Scientist: What surface does this 71-residue minibinder cover on its target, a Uma2 family endonuclease from Sedimentibacter?

Target: MSEIQDKKHITINEFYKIDFEDGFIYELIDGIVCMSKPNIEHQRISGKIIRKFGDYFDNTECEPLQEIEVKLKEDILVPDISVICDDSNFSEQRYNGAPTIVLEILSPSTTHTDLFTKLYKYEVSGVNEYWIISPKGRTVTIHNFKERTVTVYDETETAKSEIFDGLELKLTDIF

Starting binder: MRRRFELDEETIEEAARRMEGRNFVILPLPDGIVAGIARVDGRLTMLAYQPESDDDREDFIDALEASFSRL

Co-folded model of the target and the binder:
Amino acid sequence: MSEIQDKKHITINEFYKIDFEDGFIYELIDGIVCMSKPNIEHQRISGKIIRKFGDYFDNTECEPLQEIEVKLKEDILVPDISVICDDSNFSEQRYNGAPTIVLEILSPSTTHTDLFTKLYKYEVSGVNEYWIISPKGRTVTIHNFKERTVTVYDETETAKSEIFDGLELKLTDIF
Amino acid sequence: MRRRFELDEETIEEAARRMEGRNFVILPLPDGIVAGIARVDGRLTMLAYQPESDDDREDFIDALEASFSRL
């Protein structure tokens, strides 16, 4: 389903009317429906990260949420973790706008073209930090969109947010 | 944080010059990190990447070539 050829281009309203099969993640990117299913390793890593982010953001104005729909113009994305700090951009089922942090964990099916496309959409929408977790490479890459910097951490290091003092991931804890 | 890189104005201008007639360029970064810079909707977008192997590096470059060289 994540392969492109012969895919119909649909609108957000058409996307919302589809009766999607349970157990999969569905995104709408440039009018194309993309389907995925995280494997067990992906889910273990996501679970470790959300526990650390949850502890950090507890009793703050921000909250980390797993696998919520994020509406960016005519796209519907579903980041593995979104840190939301705004009061009132939620509708019934989704967040309408840019999370402060978006974190995604790569899967074997993720293409480098998909990464470029998503990175651009998060940047122009106003995301502050985009975290890319590579289980295969055992790295974390943090794009700081305001400073237009990229920092790459290997598995022996601790990845650190530049916008939330003390928000860290020790990579030996998640890989 | 020994591998922190900035896409400053000079780097953006150099990438744009190298892209003349293409929609992407490979920008060498220190310490074996590779950046793919592609033009998406008229804006330069950078993805920095640490290859696992020479084969992985070639796969990354091939994907950019297949996706962007004909635009």

Colleague: It covers an exposed strand, Arg148 to Tyr153, and a neighboring helix bearing Phe116, Leu119 and Tyr120. Every residue we discuss above 100 is the target's, and the rest are the binder's. All structures and effects on binding here are computed, not measured.

Scientist: In the binder, Arg2 grazes Glu157, and strand residue Thr45 rests on Phe116 and Tyr120. Does R2P+T45F make it stickier?

Colleague: Yes, it is predicted to be stickier, and becomes the parent sequence. Pro2 lies against Tyr153 and Glu157, while Phe45 spans Leu119, Tyr120, Glu123 and Val124. The ring plausibly covers more of the helix's greasy face, though this mutant cannot separate the swaps.

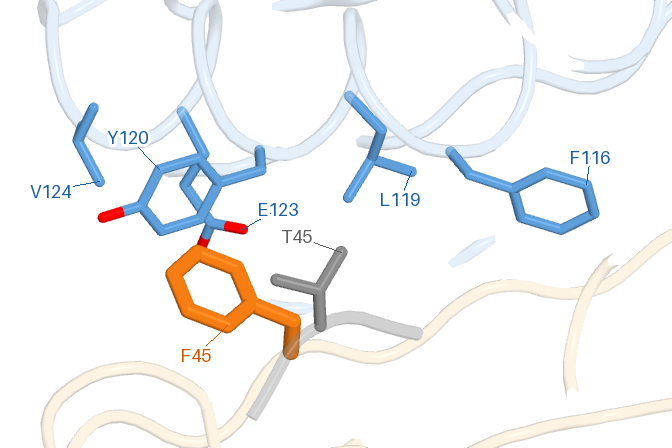
T45F beside target Phe116, Leu119, Tyr120, Glu123 and Val124, with the old side chain gray, the new orange and the target's residues blue. In every panel, a dashed line is a polar contact in that particular model; some don't hold up in repeat predictions, and the text doesn't count them.

Scientist: Asp41, in a loop, hydrogen-bonds to the target's Tyr120. Does binding survive D41N intact?

Colleague: Yes, intact in the prediction, and the parent sequence stays. Asn41 hardly reaches Tyr120, so that bond seems dispensable.

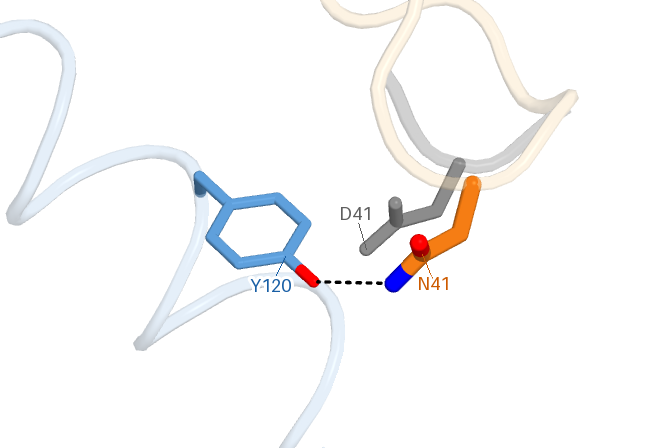
D41N near target Tyr120.

Scientist: Strand residue Ala48 sits against the target's Val150. Does the A48V mutant bind less well than the parent sequence?

Colleague: No, it is predicted to bind better, so we carry it forward. Val48 keeps that contact and gains a backbone hydrogen bond to His143. Valine favors strands and may steady the backbone there.

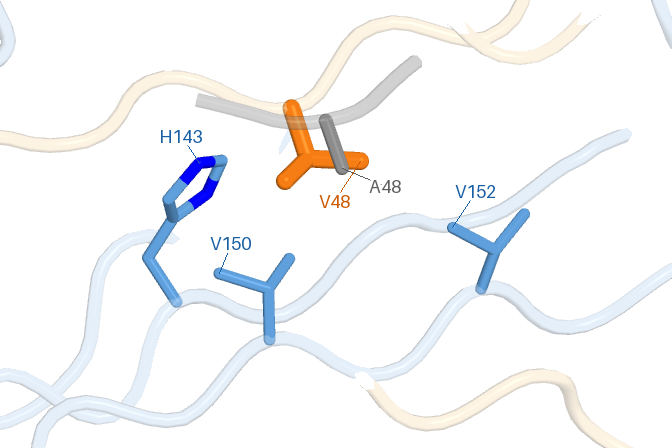
A48V with target His143, Val150 and Val152.

Scientist: Phe5 pairs its backbone with Val150, and Met46 brushes Leu119, His143, Arg148 and Val150. Does F5Y+M46L compromise recognition?

Colleague: Yes, predicted recognition suffers, so neither swap stays. Tyr5 keeps the pairing and Leu46 settles on Val150, but the binder's Ala38 and Phe45 lose Phe116. The sheet may shift against the target helix, and either swap could be responsible.

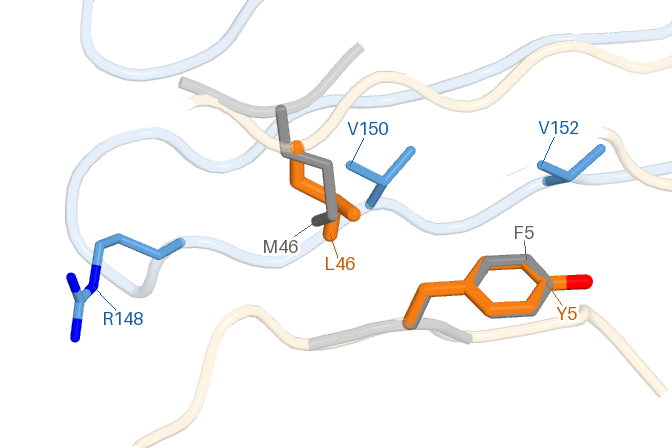
F5Y+M46L with target Arg148, Val150 and Val152.

Scientist: Leu47, on the same strand as Phe45, nestles against Leu115, Phe116 and Leu119. Does L47F make the binder stickier?

Colleague: No, it is modelled as less sticky and is dropped. Phe47 holds Phe116 and Leu119 but loses Leu115, and Val48's bond to His143 disappears. The ring probably fits this spot too poorly to let the strand lie close.

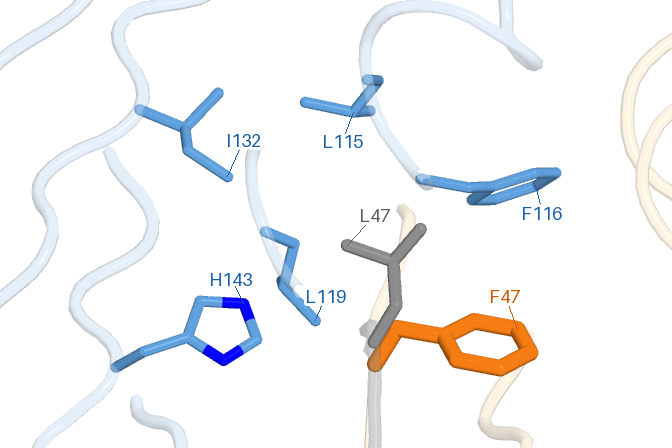
L47F among target Leu115, Phe116, Leu119, Ile132 and His143.

Scientist: Pro2 touches Tyr153 and Glu157, while loop residue Leu7 leans on Arg148 and bonds to its backbone. Does binding survive P2K+L7E intact?

Colleague: No, predicted binding weakens sharply, and we keep the parent sequence. Lys2 finds no lasting contact. Glu7 keeps the old contacts and adds a salt bridge to Arg148, but the binder's Leu44 loses its backbone bond to that arginine. The new charge pair apparently cannot offset what the two swaps cost.

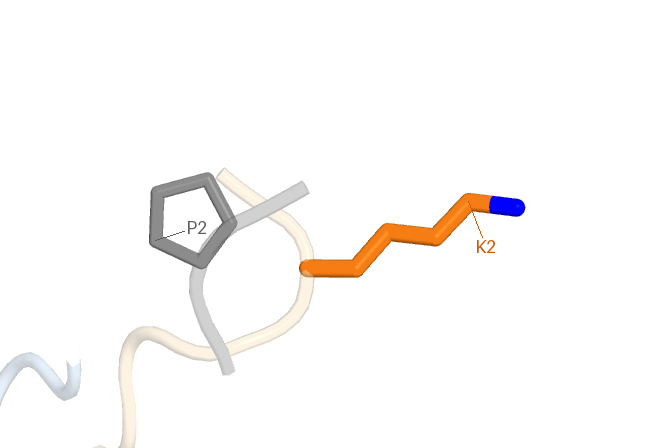
P2K, with the old binder laid onto the new pose and no target residue close enough to draw.

Scientist: Phe60, in the binder's second helix, rests on His112. Does the F60M mutant bind less well?

Colleague: Yes, less well by prediction, so Phe60 stays. Met60 still touches His112, so the contacts don't explain it. Perhaps a flat ring suits histidine better than a flexible chain does.

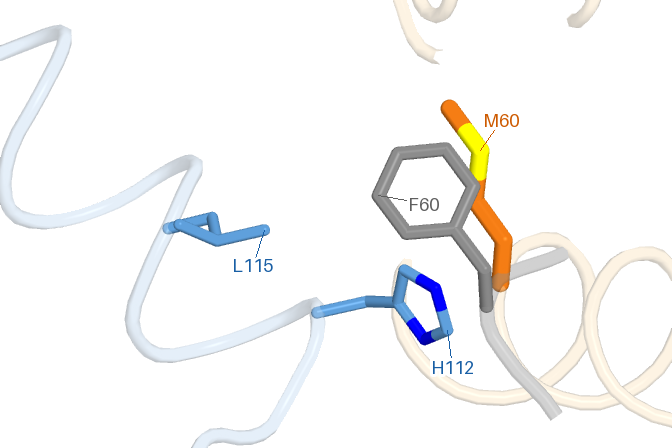
F60M near target His112 and Leu115.

Scientist: Phe45 now covers Phe116, Tyr120, Glu123 and Val124, and loop residue Gln50 touches Thr139. Does F45T+Q50E compromise recognition?

Colleague: Yes, computed recognition is badly compromised, and both swaps are discarded. Thr45 trades the ring's packing for a hydrogen bond to Glu123, and Glu50 has no stable partner. Uncovering the helix is a likely cost, though Glu50 may contribute.

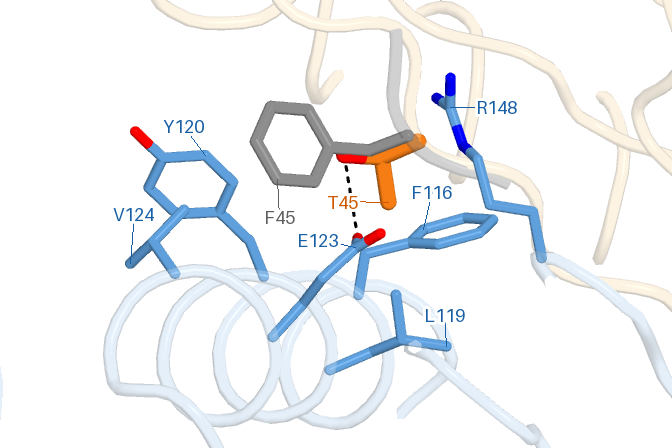
F45T with target Phe116, Leu119, Tyr120, Glu123, Val124 and Arg148.

Scientist: Starting again from that ring on the target helix, does F45V alone make the binder stickier?

Colleague: No, it is predicted to be far less sticky, so Phe45 remains. Val45 touches Phe116, Leu119 and Tyr120 but falls short of Glu123 and Val124. This swap isolates the position, and suggests that it needs reach as well as greasiness.

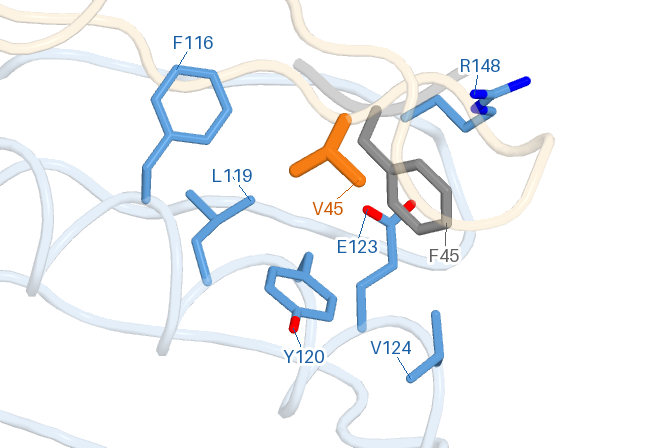
F45V with target Phe116, Leu119, Tyr120, Glu123, Val124 and Arg148.

Scientist: Leu7 lies along Arg148, and Phe60 against His112. Does binding survive L7Q+F60L intact?

Colleague: No, modelled binding weakens greatly, and the parent sequence stands. Both new residues keep their partners, but the binder's Arg43 loses its salt bridge to Glu123, and Leu44 loses its bond to Arg148. That bond also vanishes with Glu7, hinting that leucine organizes this corner, but neither mutant changes position 7 alone.

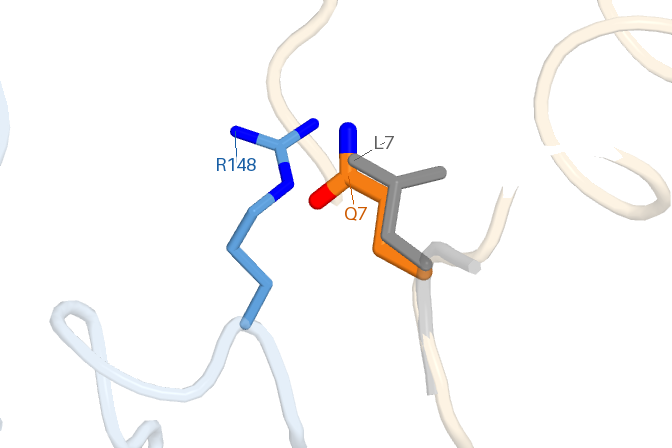
L7Q beside target Arg148.

Scientist: Glu52, in a loop, hydrogen-bonds to Ser134 and touches Lys136. Does the E52A mutant bind less well?

Colleague: No, it is expected to bind better, and becomes the parent sequence. Ala52 still touches Lys136, and the binder's Gln50 now lies on Val152. Glutamate may cost more to pull out of water than its hydrogen bond repays.

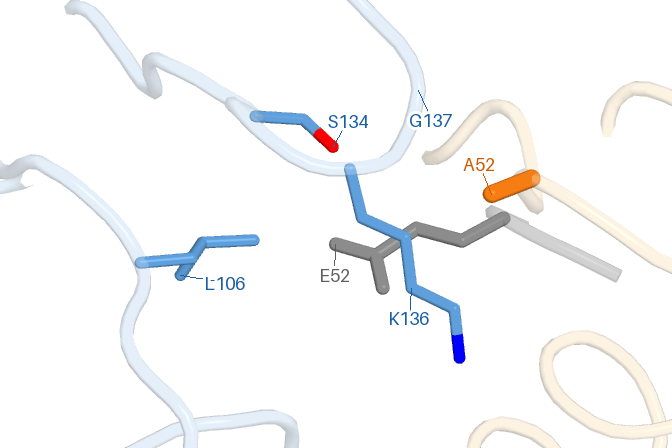
E52A with target Leu106, Ser134, Lys136 and Gly137.

Scientist: Ser67, in the second helix, only skims Phe116 and Thr117. Does S67N compromise recognition?

Colleague: Yes, predicted recognition is poorer, so serine stays. Asn67 meets Thr113, while the binder's Tyr49 moves from Leu106 to Leu115 and Gln50 leaves Val152. The larger side chain may nudge the binder out of position.

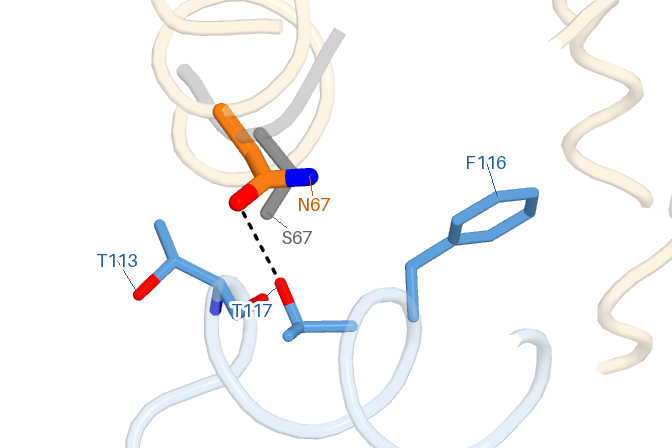
S67N near target Thr113, Phe116 and Thr117.

Scientist: What about Gln50, resting on the target's Val152? Does Q50R make the binder stickier?

Colleague: No, about equally sticky in the model, and it isn't adopted. Arg50 just brushes Thr139, Val152 and Asp154. It forms no salt bridge with the aspartate, which may be why the charge adds nothing.

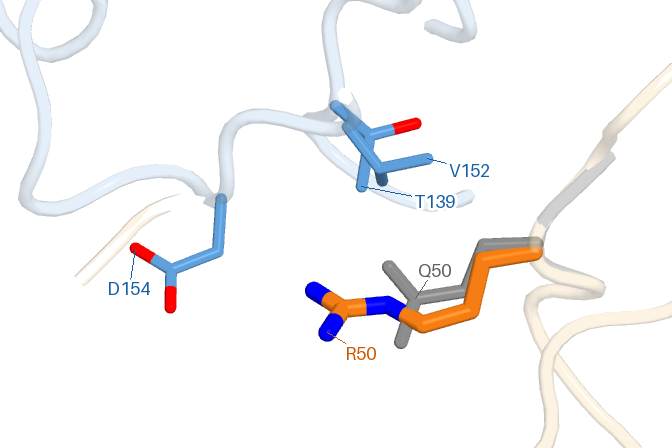
Q50R near target Thr139, Val152 and Asp154.

Scientist: Phe5, in the first strand, holds Val150 through its backbone. Does binding survive F5N intact?

Colleague: No, computed binding weakens, so we keep Phe5. The pairing persists, but the binder's Arg4 loses its hydrogen bond to Thr151, and Gln50 loses Val152. Phenylalanine may brace this strand better than a small polar residue can.

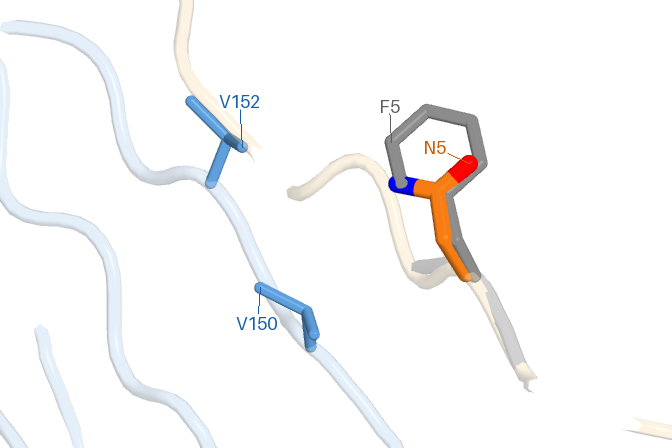
F5N with target Val150 and Val152.

Scientist: Thr11, in the first helix, has no consistent contact with the target. Does the T11V mutant bind less well?

Colleague: No, just as well by prediction, and the parent sequence is unchanged. Val11 also stays clear of the target, which probably explains the indifference.

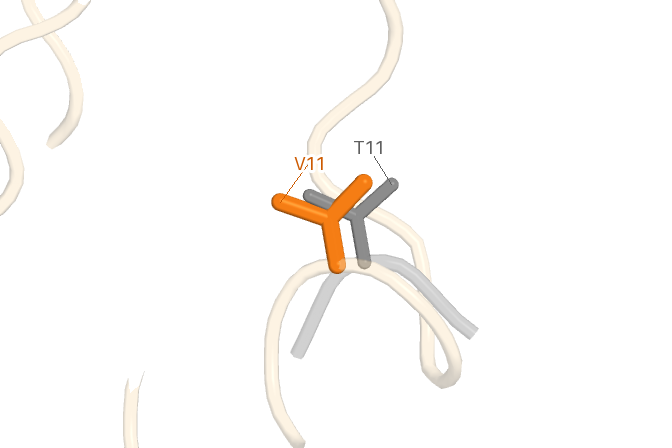
T11V, with no target residue close enough to draw.

Scientist: Leu64, in the second helix, lightly touches Phe116. Does L64M compromise recognition?

Colleague: Yes, modelled recognition declines, and the swap is dropped. Met64 presses more fully on Phe116, but the binder's Tyr49 leaves Leu106 for Leu115 and a hydrogen bond to His112. As with Asn67, a closer local contact may disturb the wider fit.

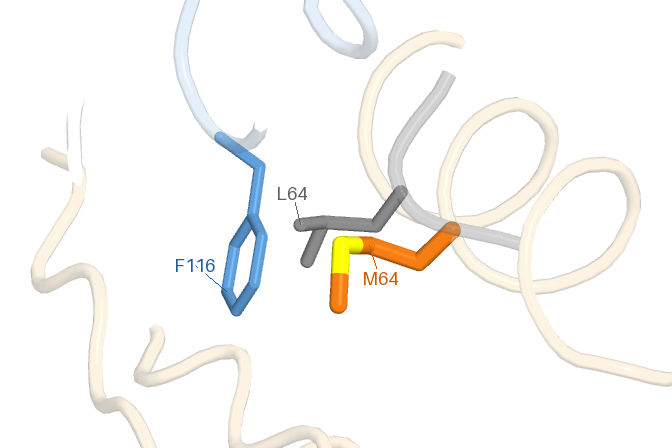
L64M beside target Phe116.

Scientist: Which design comes out best overall?

Colleague: The one carrying R2P+T45F+A48V+E52A. It is predicted to bind far better than the starting design, with a confidently modelled interface.

Final binder: MPRRFELDEETIEEAARRMEGRNFVILPLPDGIVAGIARVDGRLFMLVYQPASDDDREDFIDALEASFSRL

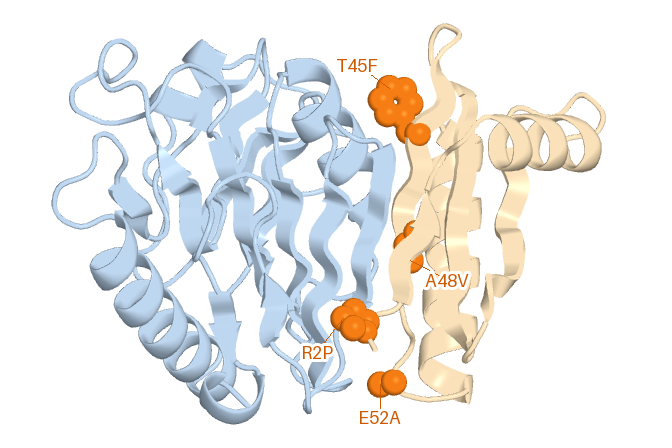
The whole final complex, with the target pale blue, the binder pale orange and side chains that differ from the start as orange spheres.

Scientist: So what does this target want from a binder?

Colleague: The predictions favor backbone pairing along its exposed strand, with binder Arg3, Phe5 and Leu7 meeting Val152, Val150 and Arg148, alongside hydrophobic cover for its helix. The clearest preference is for a large aromatic ring at binder position 45, reaching from Phe116 to Val124. They also favor leucine at 47, valine at 48, phenylalanine at 5 and at 60, and a small alanine at 52. Pro2 and Leu7 look worth keeping, though neither is changed alone.

They argue against shrinking 45, enlarging 47 or 67, and putting methionine at 60 or 64. Positions 11, 41 and 50 tolerate the single swaps tried. An extra salt bridge or closer contact is no guarantee of better predicted binding, so check what the rest of the interface gives up for it.